# A minibinder against a halobacterial MoaD/ThiS family protein

The binder covered a mixed surface on its target, a MoaD/ThiS family protein from Halobacteria: strands bearing aromatic and basic side chains, a glycine leading into a helix, and the C-terminal tail.

Target sequence: MEIQVYGQLRSVTGGKMVTLSPAEHTVRGVVTALRESYPKIDAHLIDCEGALRPSVRVVVNGEKATMDTDCPADADVKLFPAMQGG

Starting sequence of the 91-residue binder: DAPWITFVVGGKLVTVRAKEAERAERDGNTLIVYLKSGNILRLTMTPDDLRRSYSRHFRVSEEELLKWEIDDIAQELFAMLEEVIKEAAQQ

Modelled complex:
């Protein structure tokens, strides 16, 4: 499946579109596959306890998602890092 | 937690409050914001404006952004604006 990454995440992945093969079809599965393919992305996604940072936004088919949200292979997935206001 | 977003337009700062926007469109390097008041903001940005606007919201330097296609930068700013407007509408 493909996902679109934004901001500084593109610097880690080398491109805006990322192809992944998640072990399970959830946001958790997508994040796990992404971290396995790009370990340096943890600095932008993961807190010191290993959880997804609250400031990171995952959008699945246009709706804000959680780690347990279903993520079928044809889903439109967008991953935004922490964004600065102003 | 009503977000607002700032763009650099003609070298000047222009702020859009998400709760005041109804929807947005993109025409190349121009972001078109339809306000709930009925007014329309046309944010026409030069390549420098786009890079500066982007660097205000993401941790990517203007020097690195020189390597990116301007259309990509404009598209990402538009996608961010859409998400901010959508989230404000859910409040």
């Amino acid at each position: 499946m493909e996902i679109q990454v934004y901001g500084q995440l593109r610097s880690v992945t080398g491109g805006k579109m990322v192809t992944l093969s998640p072990a399970e079809h959830t946001v958790r599965g997508v994040v796990t596959a992404l971290r396995e393919s790009y370990p340096k992305i943890d600095a932008h996604l993961i807190d010191c306890e290993g959880a997804l940072r609250p400031s990171v936004r995952v959008v699945v088919n246009g709706e804000k998602a959680t780690m347990d949200t279903d993520c079928p292979a044809d889903a439109d997935v967008k991953l935004f890092p922490a964004m600065q206001g102003g | 937690d009503a977000p607002w977003i700032t763009f650099v337009v003609g070298g000047k700062l222009v702020t859009v409050r998400a709760k005041e926007a109804e929807r947005a469109e993109r025409d190349g390097n121009t972001l078109i914001v339809y306000l709930k008041s009925g007014n329309i903001l046309r944010l026409t940005m030069t390549p420098d404006d786009l890079r500066r606007s982007y660097s205000r919201h993401f941790r990517v330097s203007e020097e690195e952004l020189l390597k990116w296609e301007i259309d990509d930068i404009a598209q990402e700013l538009f996608a961010m604006l859409e998400e901010v407007i959508k989230e404000a509408a859910q409040q």

All structures and binding outcomes described here were computed, not measured. Each step made one or more replacements in the parent sequence, meaning the best binder up to that point.

## Step 1: Phe58 to Ile

Phe58, in the binder's first helix, lay against target Gly7, Pro81 and Met83. Isoleucine rendered the binder less sticky in the prediction. No reliable bound arrangement emerged, suggesting that a branched side chain could not fill the ring's place.

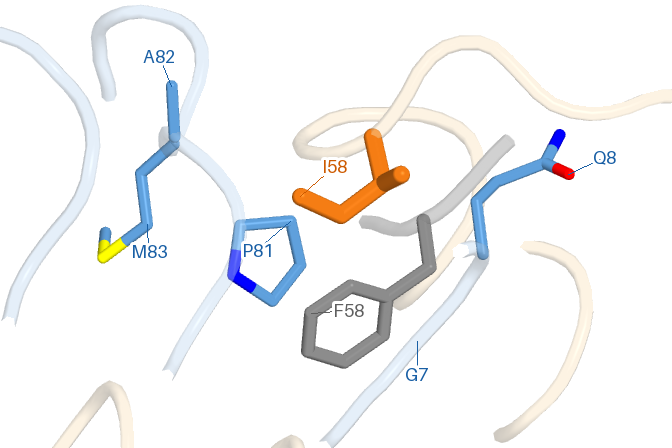
Phe58 to Ile near target Gly7, Pro81 and Met83, with the old side chain gray, the new one orange and target residues blue. Each close-up shows one of several predicted models, with close polar atoms joined by dashes; the description keeps to bonds found in a majority of the models.

## Step 2: Arg56 to Tyr

Arg56, in the same helix, hydrogen-bonded to the backbone of target Gly86. Computationally, the tyrosine variant bound comparably to the parent sequence, which was retained. Tyrosine only grazed target Gln84 and Gly85, so the original bond probably contributed little.

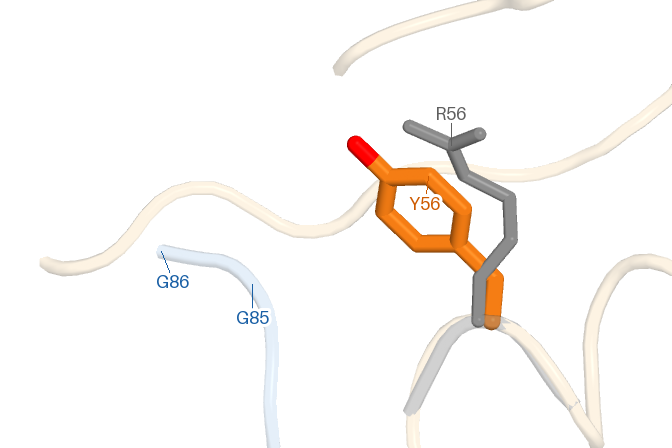
Arg56 to Tyr, with target Gly85 and Gly86.

## Step 3: Asp72 to Asn

Asp72, in the binder's third helix, formed salt bridges with target Arg10 and Lys16. With asparagine, the binder showed a loss in predicted affinity. Its placement became uncertain, and since asparagine is similar in size, the missing charge was the likely cause.

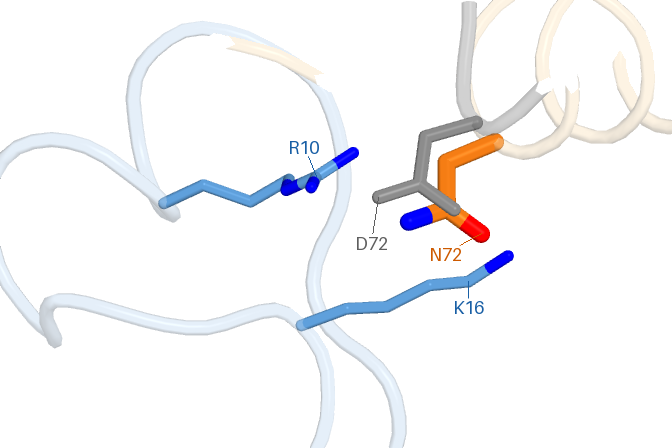
Asp72 to Asn, with target Arg10 and Lys16.

## Step 4: Glu64 to Asp, Met80 to Tyr, Glu83 to Asp

Glu64, in the second helix, hydrogen-bonded to target Ser11. In the third, Met80 touched target Met83, and Glu83 met target Val59 and Phe80. With these replacements in place, the binder was expected to bind far worse. No dependable complex resulted. Shortened acids or a crowding tyrosine could have been responsible.

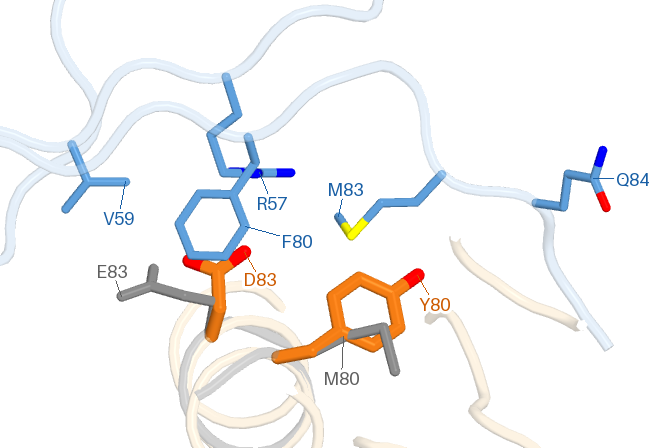
Glu83 to Asp and Met80 to Tyr, overlaid on the parent's pose near target Val59, Phe80 and Met83.

## Step 5: Ala79 to Asp

Ala79, in the third helix, rested on target Tyr6. The aspartate variant performed far better in the prediction and became the parent sequence. Aspartate hydrogen-bonded to target Tyr6 and contacted both that residue and target Phe80, while binder Asp72 settled against target Arg10. The carboxylate probably gave the tyrosine hydroxyl a partner that a methyl group could not supply.

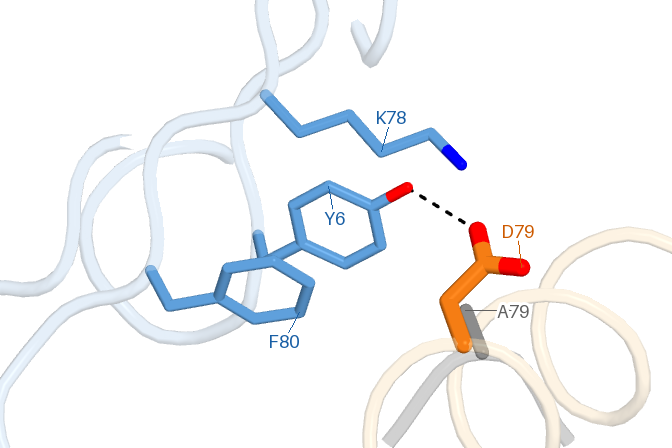
Ala79 to Asp, with target Tyr6, Lys78 and Phe80.

## Step 6: Glu64 to Gln, Asp72 to Asn, Glu76 to Ile

Binder Glu64 bonded to target Ser11, while Asp72 and Glu76, both in the third helix, paired with target Arg10. Glu76 also touched target Tyr6. The computed verdict on replacing them was strongly detrimental. The binder had no well-defined position, plausibly because Arg10 lost its acidic partners, although no single replacement could be blamed.

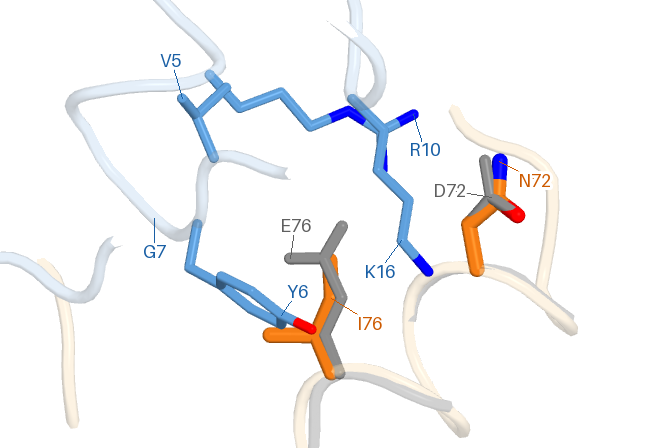
Glu76 to Ile and Asp72 to Asn, overlaid on the parent's pose near target Tyr6, Arg10 and Lys16.

## Step 7: Val60 to Asp, Trp68 to His, Glu76 to Val

The binder's loop residues Val60 and Trp68 covered target Gly7 and Arg10 respectively, and Glu76 engaged target Tyr6 and Arg10. The replacements made the modelled binder far less sticky. It could not be placed reliably, perhaps because nonpolar cover and a salt bridge disappeared together.

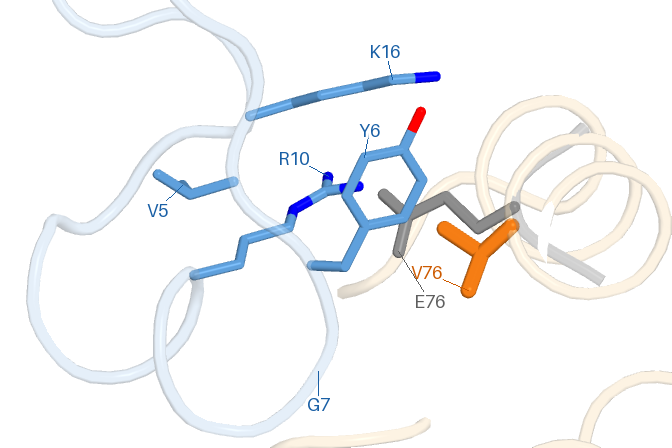
Glu76 to Val, overlaid on the parent's pose near target Tyr6, Gly7 and Arg10.

## Step 8: Phe58 to Gln

Binder Phe58 still sat among target Gly7, Pro81 and Met83. Computationally, the glutamine variant compared very unfavorably with the parent sequence. Glutamine kept the Gly7 contact and hydrogen-bonded to the backbone of target Gln8 and Ala82. These bonds apparently did not repay the lost packing against Pro81 and Met83.

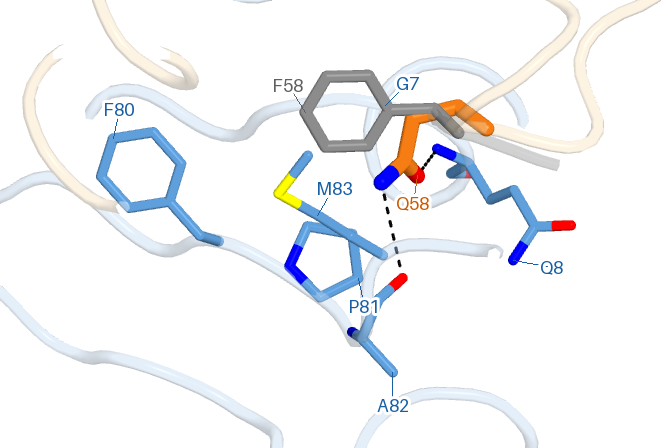
Phe58 to Gln, with target Gly7, Gln8, Pro81, Ala82 and Met83.

## Step 9: Gln75 to Leu

Gln75, in the third helix, had no lasting contact with the target. Leucine brought a loss in predicted affinity. It made no lasting contact either, so the interface did not explain the result.

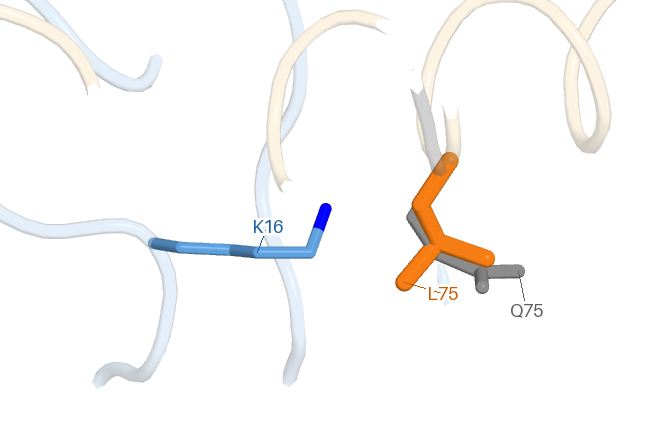
Gln75 to Leu, with target Lys16.

## Step 10: Glu76 to Leu

Binder Glu76 leaned on target Tyr6 and paired with target Arg10. With leucine in place, much weaker binding was expected. No trustworthy pose was found, suggesting that nonpolar bulk could not substitute for the carboxylate.

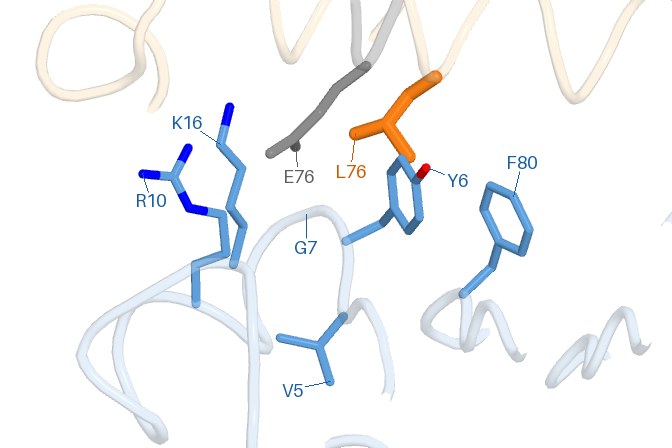
Glu76 to Leu, with target Tyr6, Gly7 and Arg10.

## Step 11: Tyr54 to Arg, Asp72 to Glu, Glu76 to Asp

Tyr54, in the first helix, touched target Gly7 and hydrogen-bonded to its backbone, while Asp72 and Glu76 held target Arg10. The variant was predicted to perform far worse than the parent sequence, and its binding geometry was unresolved. Both acids kept their charge, so their reach may have mattered, but the arginine could equally have been responsible.

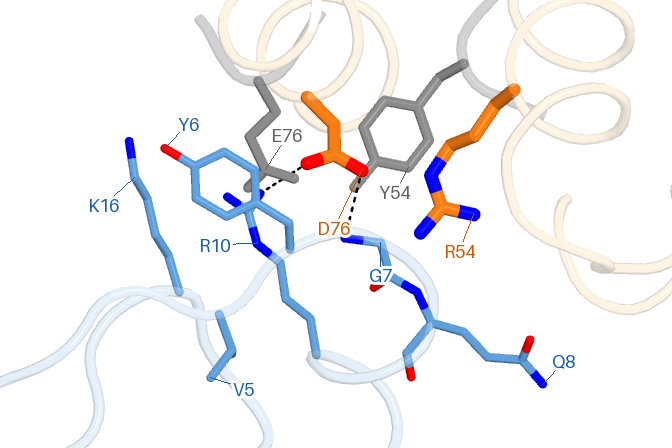
Glu76 to Asp and Tyr54 to Arg, with target Tyr6, Gly7 and Arg10.

## Step 12: Phe58 to Val

The ring of binder Phe58 spanned target Gly7, Pro81 and Met83. Valine was computed to be strongly detrimental. It gave no convincing complex and, like isoleucine, probably lacked the breadth to cover this patch.

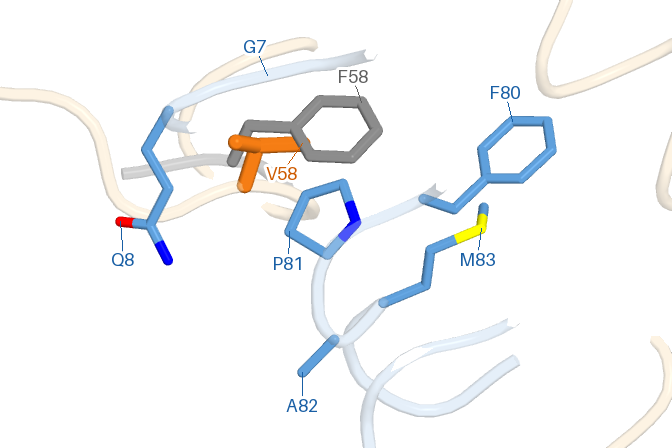
Phe58 to Val, with target Gly7, Pro81 and Met83.

## Step 13: Glu76 to Gln

Binder Glu76 lay between target Tyr6 and Arg10. Glutamine left the binder less sticky in the model. It touched both residues and bonded to the backbone of target Gly7, but the salt bridge was gone, and binder Asp72 also lost its hold on Arg10. Shape and hydrogen bonding seemed to compensate only partly for charge.

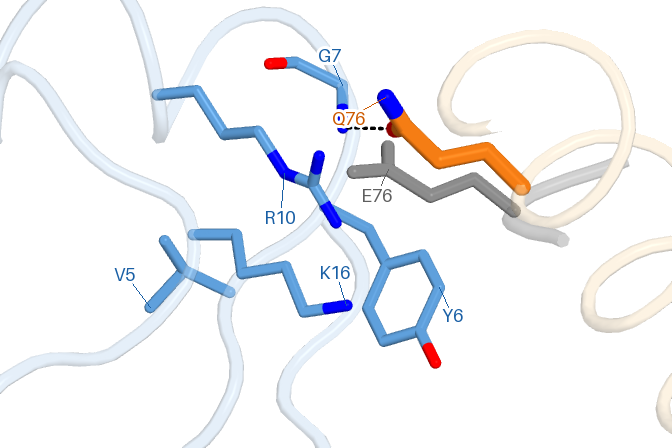
Glu76 to Gln, with target Tyr6, Gly7 and Arg10.

## Step 14: Asp79 to Gly

Binder Asp79 hydrogen-bonded to target Tyr6 and touched target Phe80. Computationally, the glycine variant bound far less favorably than the parent sequence. Its pose was uncertain. Glycine offered no side chain for those contacts and may also have loosened the helix.

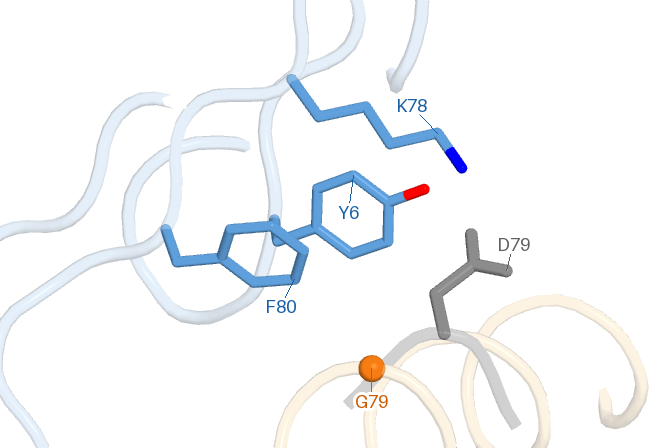
Asp79 to Gly, with target Tyr6, Lys78 and Phe80.

## Step 15: His57 to Ile

His57, in the first helix, bonded to the backbone of target Gln84 through both its own backbone and its side chain. With isoleucine, the binder showed a large gain in predicted affinity and became the parent sequence. The bond between backbones survived, and binder Trp4, Met80 and Glu87 gained packing against target Gly85, Phe80 and Arg57 respectively. A nonpolar residue may have seated the tail better, although its own contacts did not explain the size of the gain.

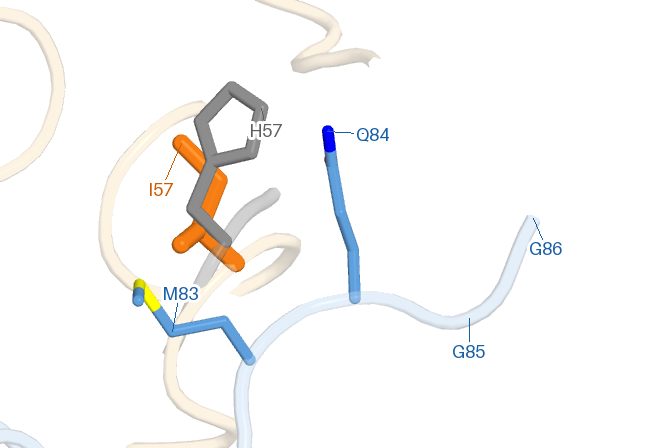
His57 to Ile, with target Met83, Gln84, Gly85 and Gly86.

## Step 16: Ala2 to Leu, Ile5 to Val, Glu83 to Leu

Ala2, in the binder's opening loop, brushed target Gly86. Ile5, in its first strand, had no stable target contact, and Glu83 rested on target Val59 and Phe80. With these replacements, the binder was expected to bind better, and all were carried forward. Leu2 met target Met83 and Gly85, Val5 grazed Gly85, and Leu83 lay against target Arg57 and Phe80. Binder Thr6 also gained hydrogen bonds to the Gly85 backbone, while Trp4 left target Gly86. Added nonpolar packing and a firmer grip on the tail probably helped, but the credit could not be divided.

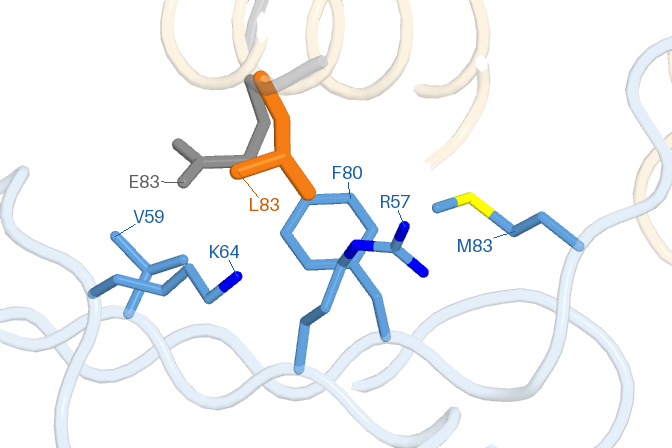
Glu83 to Leu, with target Arg57, Val59 and Phe80.

## Step 17: Arg56 to Lys

Binder Arg56 still bonded to the backbone of target Gly86. The lysine variant performed on par with the parent sequence in the prediction and was not kept. Lysine only skimmed target Gln84 and Gly86, while binder Arg59 gained a hydrogen bond to Gln84. The original bond again appeared dispensable.

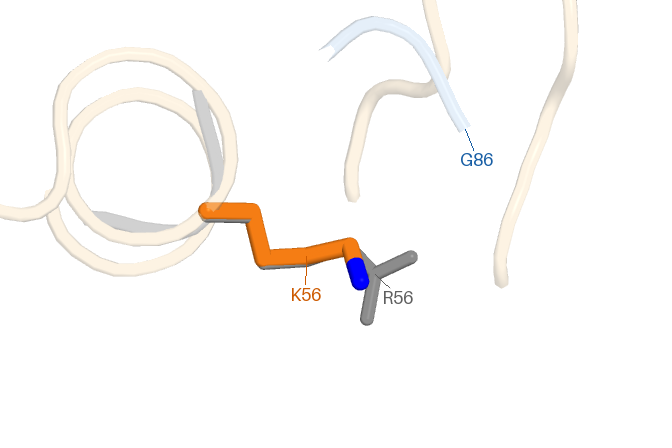
Arg56 to Lys, with target Gly86.

## Step 18: Lys86 to Tyr

Lys86, in the third helix, bonded to the backbone of target Gly62 and formed a salt bridge with target Glu63. Tyrosine was computed to be inconsequential, and the parent sequence stood. It made only glancing contact with that target loop, suggesting that the lysine's polar contacts had added little.

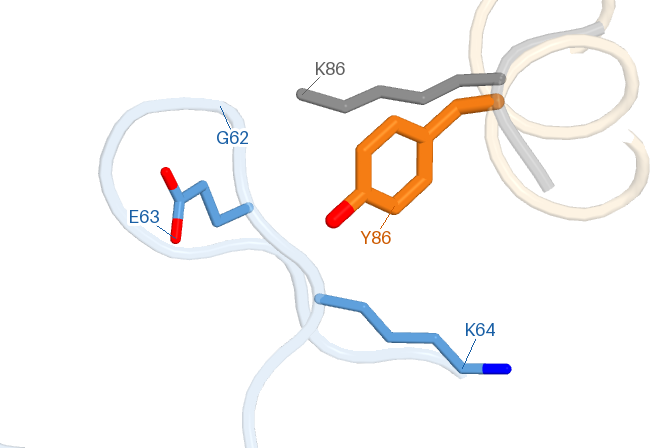
Lys86 to Tyr, with target Gly62, Glu63 and Lys64.

## The resulting binder

The best design came from step 16 and was predicted to bind far better than the start. It carried Ala2 to Leu, Ile5 to Val, His57 to Ile, Ala79 to Asp and Glu83 to Leu.

Final sequence: DLPWVTFVVGGKLVTVRAKEAERAERDGNTLIVYLKSGNILRLTMTPDDLRRSYSRIFRVSEEELLKWEIDDIAQELFDMLELVIKEAAQQ

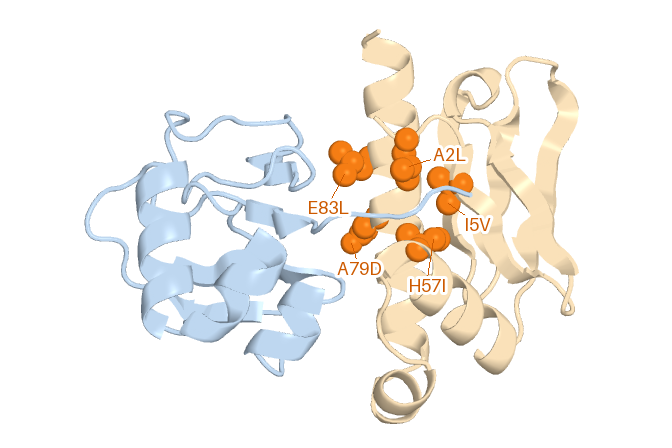
The whole final complex, with the target pale blue, the binder pale orange and side chains that differ from the start as orange spheres.

## What the target wanted

The predictions favored acids at binder positions 72 and 76, facing target Arg10, and aspartate at 79 to hydrogen-bond with target Tyr6. Beside this polar group they favored phenylalanine at 58, over target Gly7, Pro81 and Met83, and isoleucine at 57, which also touched Met83 in the final complex. Leucines at binder positions 2 and 83 were supported only as a set with Val5, while positions 56 and 86 tolerated the replacements tried.

The changes to avoid, by these predictions, were neutralizing binder Asp72 or Glu76, trimming Asp79 to alanine or glycine, placing leucine at 75, and exchanging the Phe58 ring for a smaller branched or polar side chain.